Variants of a nanobody against a Rhodobacterales arginine transporter

The target was an arginine transporter from Rhodobacterales, possibly a single domain of it: MRAAILGLSLTLMLGGVAPAQADAIKRACIDSGRTGANYALCGCIQSVANQTLSRSEQRKAASFFAEPHRAQEVRQSDRASDERFWTRYRQFGAVAQNACS

The starting binder was a nanobody (VHH): QVQLVESGGGLVQPGGSLRLSCVASGFTFIFYFMQAMGWFRQAPGKEREGLSRITLFFDGGTSYSDSVKGRFTISRDNAKNTVYLQMNSLKPEDTAVYYCARGFLFRGSGVSYEYWGQGTQVTVSS

In silico complex, binder last:
Amino acid sequence: MRAAILGLSLTLMLGGVAPAQADAIKRACIDSGRTGANYALCGCIQSVANQTLSRSEQRKAASFFAEPHRAQEVRQSDRASDERFWTRYRQFGAVAQNACS
Amino acid sequence: QVQLVESGGGLVQPGGSLRLSCVASGFTFIFYFMQAMGWFRQAPGKEREGLSRITLFFDGGTSYSDSVKGRFTISRDNAKNTVYLQMNSLKPEDTAVYYCARGFLFRGSGVSYEYWGQGTQVTVSS
């Protein structure tokens, strides 16, 4: 009984945190409300993100759905970290476009 | 399958107008923040000429070549996955096959155009 209670608590913590962090792109894609956003497409895009972006890069890319002007700011930025991110973000987009079309 | 399909070409008299459409399908909307579309044309025996570009994200920045500025207007309807080229005050030298293209933005304003439509013929003749 105590192991079952502790297992339930750990499951809730892992379940609530792990799926959201692991699927930041998929969640943002589904929540976007855009035409064509479906579980299959958004899942495919997340799979490509897992191969092409770090976890922190995925969270940054996911934020662009809610704040699209931020993507323009990052693209135009002269900061070295933003330039490196944009290069990887563009690579992610190109791979996903070819794999998930 | 990704696809770009132009329409709206045809025969028109000098001074006339045409509106070209480019319908995109198979493209992932999630990447609009890194994408742009452009219009190009190619007349027989000439190199392909870039005419206009529009970015697909929030504010939709546009640019035009000097040869069409003031006469041609690019616009978009993201809900329909369509980009338009309104061509006014058409001249015989505008006779060409017109192509839409889509690609990925570099830093700044450059675009790597990787996807092209089949083209639509525009003929300006009396």

The site on the target was mostly helical. It offered hydrophobic side chains, including I45, F64, F65, W86, Y89 and F92, alongside charged or polar ones such as R34, R75, E83, R90 and Q97. Residues are numbered sequentially along each chain, without an antibody scheme.

All structures and binding effects here were computed, and only experiments could confirm them. Each design was compared with the parent sequence, meaning the best so far. The first parent sequence was the starting nanobody, which could not be placed reliably on the target.

1. F31W in CDR1 and R107W in CDR3 made predicted binding weaker. Both edits introduced a bulky indole, and the second removed a positive charge. Neither this design nor the parent sequence had a dependable pose, so contacts could not explain the result.

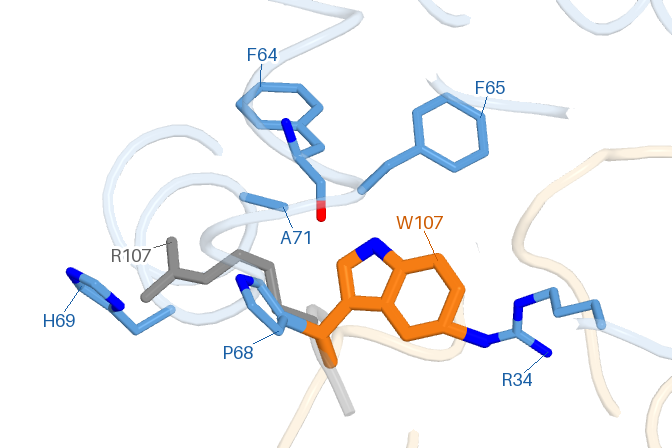
R107W near target F64, F65 and H69, with the old binder laid onto the new pose; in close-ups, the old side chain is gray, the new one orange and target residues blue. These views use one predicted model apiece and draw its polar contacts as dashes; the discussion ignores those that don't recur across predictions.

2. Pairing F31W with the CDR3 edit L105W also gave weaker predicted binding. The binding mode stayed uncertain. F31W was common to both designs so far, but neither separated its effect from that of its partner.

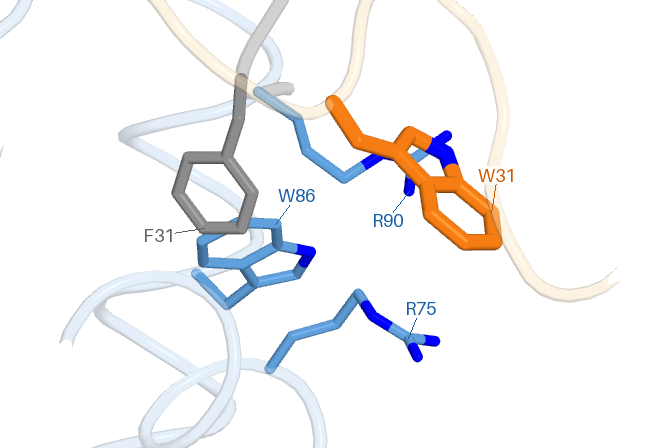
F31W with target R75, W86 and R90, the old binder laid onto the new pose.

3. With F33W alone, in CDR1, predicted binding became much stronger. A well-defined pose emerged, in which W33 lay against target F64, F65, P68 and A71. Its backbone hydrogen-bonded to target Q72 and its side chain to target Y89. Tryptophan has a broader ring system than phenylalanine and an NH donor, which probably suited a hydrophobic patch bordered by a tyrosine hydroxyl. This design became the parent sequence.

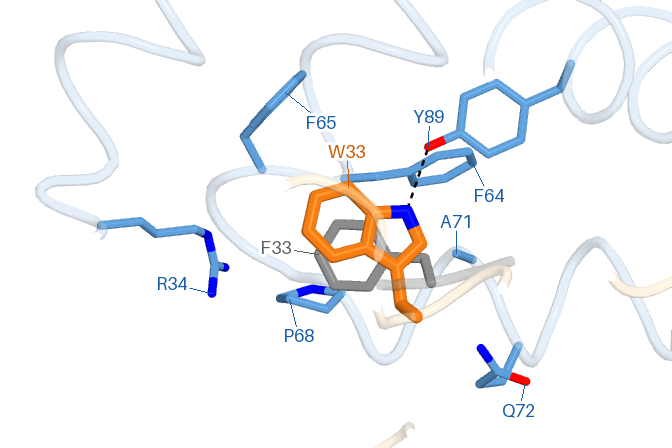
F33W among target F64, F65, P68, A71, Q72 and Y89.

4. The CDR3 edits L105H and G108Y left predicted binding much weaker. In the parent sequence, L105 rested on target R75 and made a backbone hydrogen bond to target W86, while the G108 backbone bonded to that same arginine. The variant had no reliable pose. A more polar side chain at 105, or a large ring replacing flexible glycine, may have disturbed the loop.

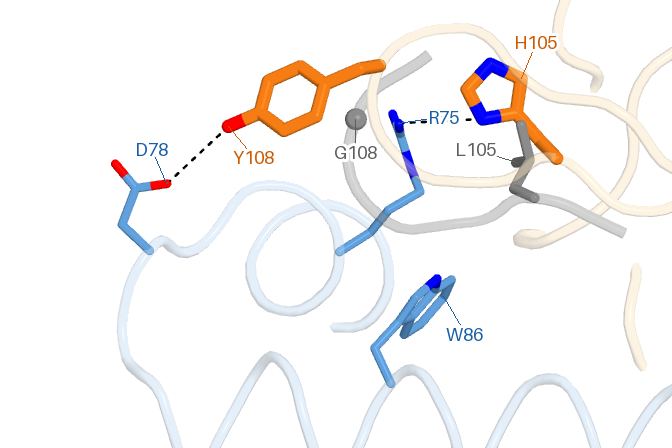
L105H and G108Y beside target R75, D78 and W86.

5. Predicted binding was much weaker after the single edit F31V. F31 had nestled against target I45, F92 and A96, and with valine the nanobody could no longer be placed with confidence. Valine is hydrophobic but short and branched, so this patch seemed to need the reach and shape of a phenyl ring.

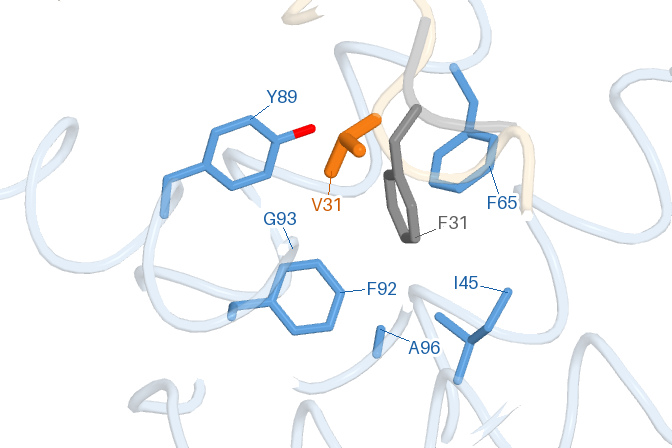
F31V with target I45, F92 and A96.

6. F104Y, in CDR3, weakened predicted binding. F104 had covered target R90, G93, A94 and Q97, and tyrosine kept all but Q97. Binder Y115 also lost its packing against that glutamine. Binder F27, F29 and F58 gained contacts with target Q97, A37 and P68, respectively, without making up the difference. The added hydroxyl may have been awkward to fit against the helix.

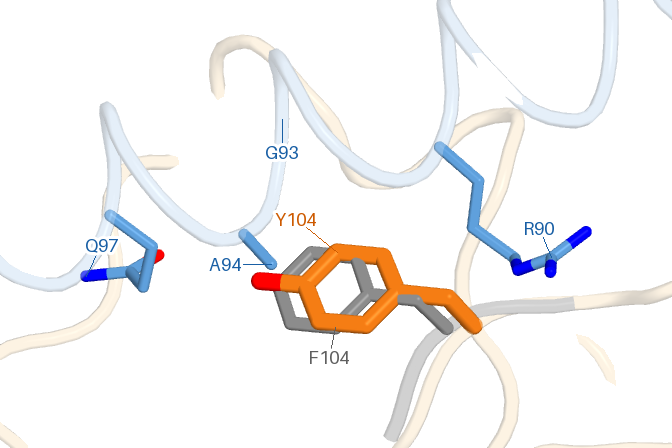
F104Y against target R90, G93, A94 and Q97.

7. Combining W33F with M34Q in CDR1 led to weaker predicted binding. F33 kept the hydrophobic contacts of tryptophan but lost the hydrogen bonds to target Q72 and Y89. M34 had lain across target W86, Y89, R90 and G93, whereas glutamine packed only against the aromatic pair and bonded to the Y89 backbone. Lost bonding at 33 or reduced packing at 34 could have been responsible.

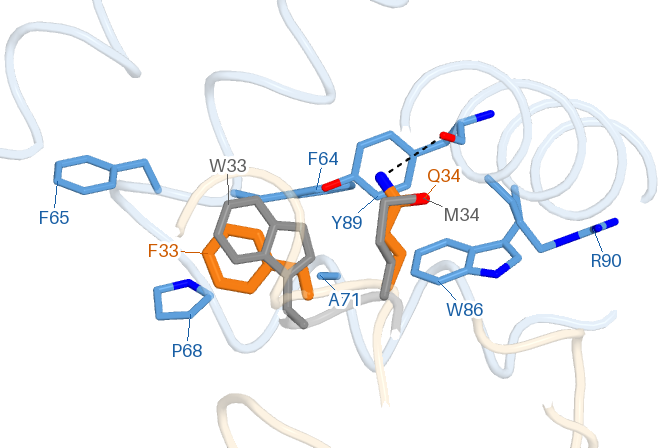
W33F and M34Q with target F64, F65, W86, Y89 and R90.

8. F27T in CDR1 and F106E in CDR3 produced much stronger predicted binding. Position 27 only grazed the target, at Q97 before and at Q97 and S101 afterward. E106 preserved the packing against target R90, adding a salt bridge to it and a backbone hydrogen bond to target R75. Binder R107 also gained a bond to the R75 backbone. Charge pairing was a plausible cause, although neither edit was tested alone. Both were carried into the new parent sequence.

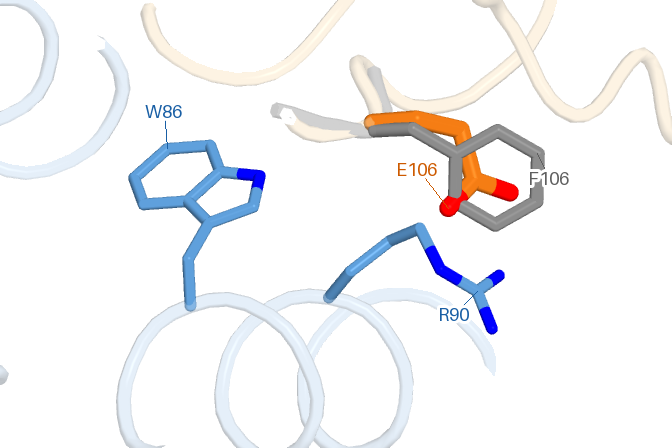
F106E beside target W86 and R90.

9. When W33M was joined by Y115H in CDR3, predicted binding was much weaker. Methionine still met target F65, P68 and A71, but lost F64 and the hydrogen bond to Y89. Binder Y115 had leaned on target Q97 and bonded to N98, while histidine merely brushed Q97. Binder E106 also stopped packing against target R90. The smaller side chains probably covered their sites less well.

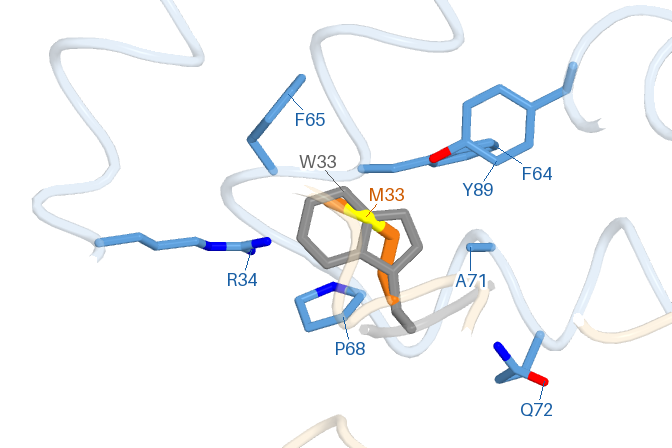
W33M among target F64, F65, P68, A71 and Y89.

10. W33Q together with L105Q yielded weaker predicted binding. Q33 hydrogen-bonded to target R34 and Y89 but gave up packing with F64 and F65. Q105 retained the contacts of leucine and added a bond to target Q72. The extra hydrogen bonds apparently did not repay the loss of hydrophobic surface, perhaps because polar groups must shed water to form them.

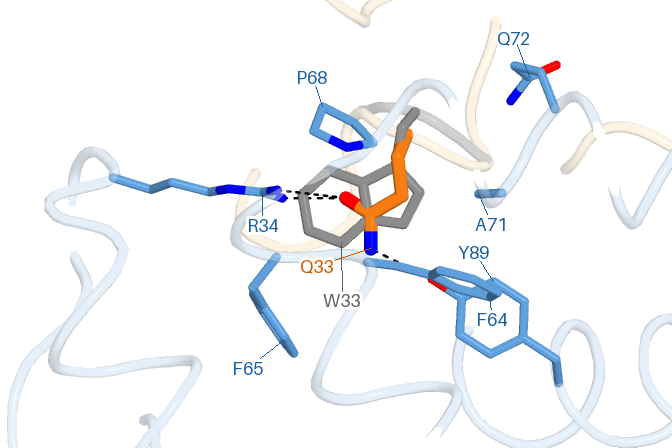
W33Q with target R34, F64, F65, Q72 and Y89.

11. L105V on its own made predicted binding weaker. Valine kept both the packing against target R75 and the backbone bond to target W86, and binder F58 gained a contact with target Q72. The contacts did not explain the decline, though the longer leucine may have fitted the arginine more closely.

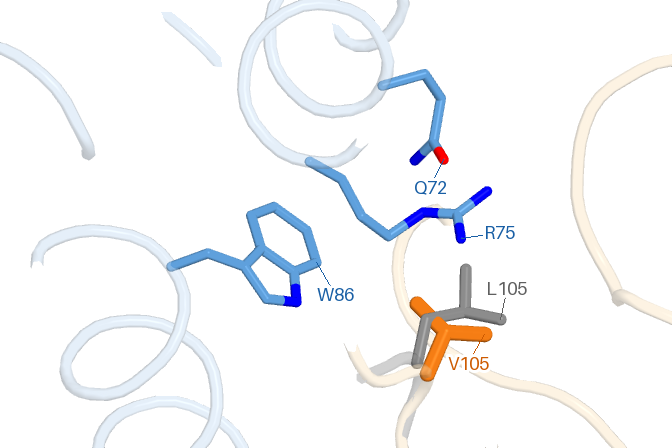
L105V near target Q72, R75 and W86.

12. After M34Y and the CDR2 edit F57H, predicted binding was much weaker. M34 had fitted along the target helix from W86 to G93, and F57 had touched target Q72. No trustworthy pose remained. A rigid tyrosine might not fit where flexible methionine did, but its effect could not be separated from that of F57H.

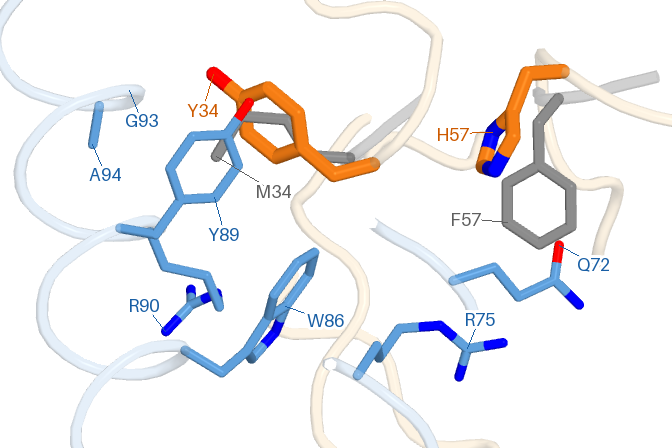
M34Y and F57H with target Q72, W86, Y89, R90 and G93.

13. T28E in CDR1, combined with F57V, resulted in much weaker predicted binding. T28 had only skimmed target Q97, and F57 had rested against target Q72. The variant's placement was uncertain, and these modest contacts did not account for so large a loss.

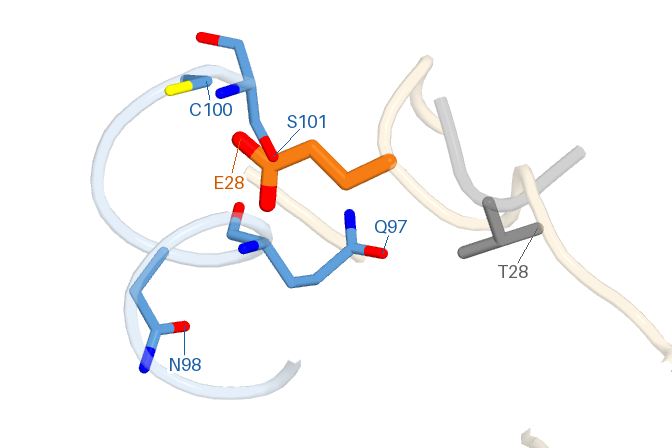
T28E near target Q97, N98, C100 and S101, with the variant laid onto the earlier design's pose.

14. F29E in CDR1, combined with F57G, made predicted binding much stronger. F29 had been in marginal contact with target R34, and E29 was similarly loose beside R34 and T35. Glycine at 57 gave up the contact with target Q72. Elsewhere, binder Q1 and T27 gained backbone hydrogen bonds to target Q97 and binder F31 gained packing against it, while binder E106 lost its packing against target R90. Glutamate near an arginine may have been favorable, or the nanobody may have settled differently, but neither edit could be credited alone. This design became the parent sequence.

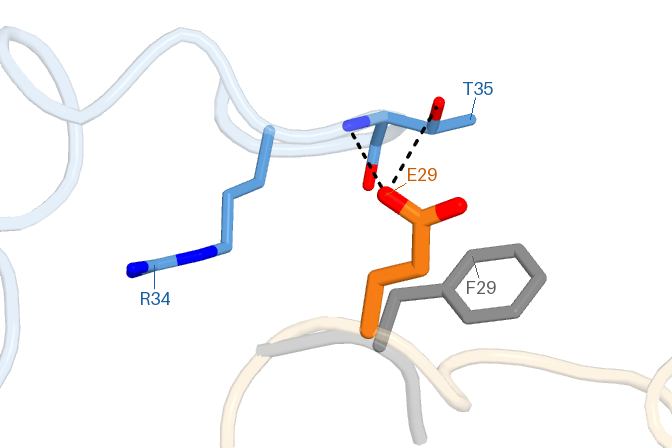
F29E beside target R34 and T35.

15. Y32Q in CDR1 and R107N gave weaker predicted binding. Y32 had lain against target R34, whereas glutamine found no lasting partner. N107 still packed against target E83 and W86 and bonded to the R75 backbone, but it lost arginine's salt bridges to target D78 and E83 and the bond to the S77 backbone. Binder W33 also rearranged, losing its hydrogen bond to target Y89. Removing a positive charge beside acidic residues probably contributed.

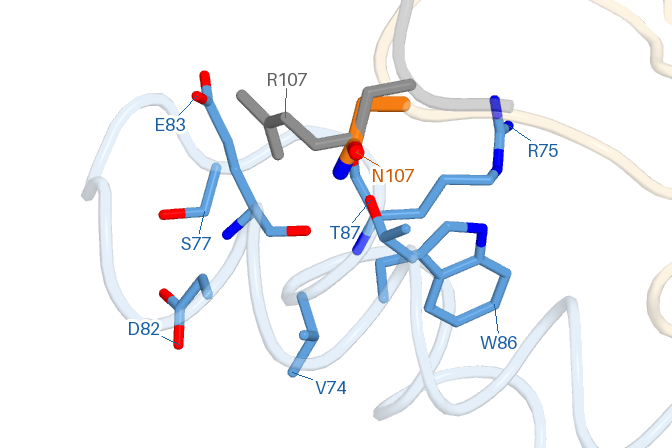
R107N with target R75, S77, E83 and W86.

16. With F31I and F104N, predicted binding became much weaker. F31 had contacted target I45, F92, G93, A96 and Q97, and F104 had covered the adjoining target surface from R90 to Q97. Without these rings there was no dependable pose. This agreed with the single edits at both positions, which had favored phenylalanine.

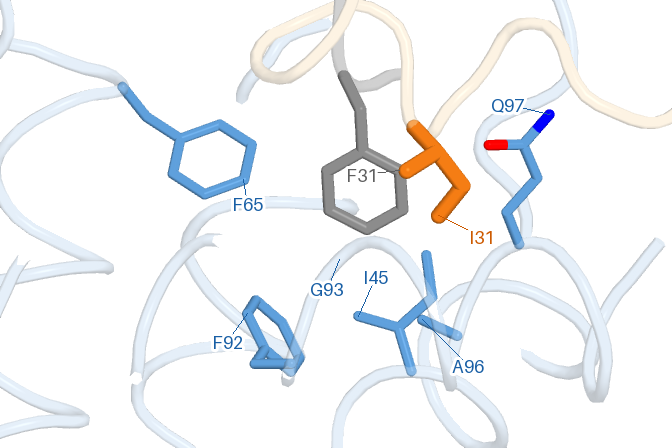
F31I among target I45, F92, G93, A96 and Q97.

17. Y32D plus Y115A left predicted binding much weaker. The tyrosines had rested on target R34 and Q97, respectively, and neither replacement held a stable contact, even though aspartate could in principle pair with arginine. Binder Q1 and T27 also lost their backbone bonds to target Q97, suggesting that one or both rings had helped to position other contacts.

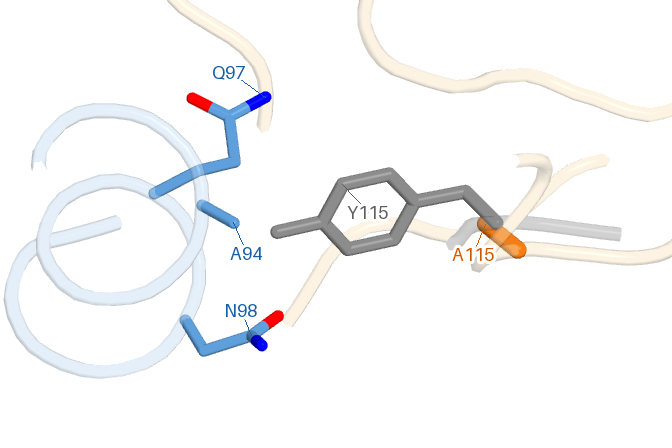
Y115A near target A94, Q97 and N98.

The best design overall was design 14, which carried F27T, F29E, F33W, F57G and F106E and had much stronger predicted binding than the start: QVQLVESGGGLVQPGGSLRLSCVASGTTEIFYWMQAMGWFRQAPGKEREGLSRITLGFDGGTSYSDSVKGRFTISRDNAKNTVYLQMNSLKPEDTAVYYCARGFLERGSGVSYEYWGQGTQVTVSS

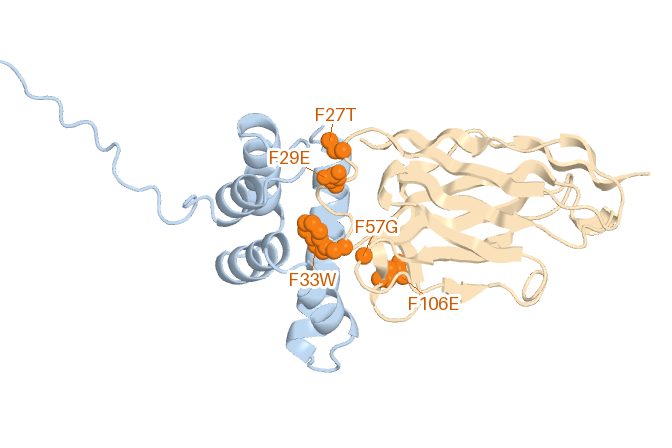
The whole final complex, with the target pale blue, the binder pale orange and side chains that differ from the start as orange spheres.

Against this target, the predictions favored a hydrophobic core built from CDR1 and CDR3. Binder F31 and F104 supplied phenyl rings against the target helix around G93, with flexible M34 alongside. Binder position 33 did best with tryptophan, which combined packing against target F64, F65 and P68 with a hydrogen bond to Y89. It was the only improvement traced to a single edit.

Around that core, the predictions favored leucine at 105 against target R75, arginine at 107 facing target D78 and E83, and tyrosines at 32 and 115 against target R34 and Q97. Small or polar residues replaced phenylalanine at binder positions 27, 29, 57 and 106, although these edits came in pairs, and the salt bridge from E106 did not persist in the final model. The changes to avoid, by these predictions, were shrinking the core aromatics, adding a hydroxyl at 104 and shortening L105. Paired edits also cautioned against bulky rings at 34 or 108 and against trading hydrophobic packing in the core for extra hydrogen bonds.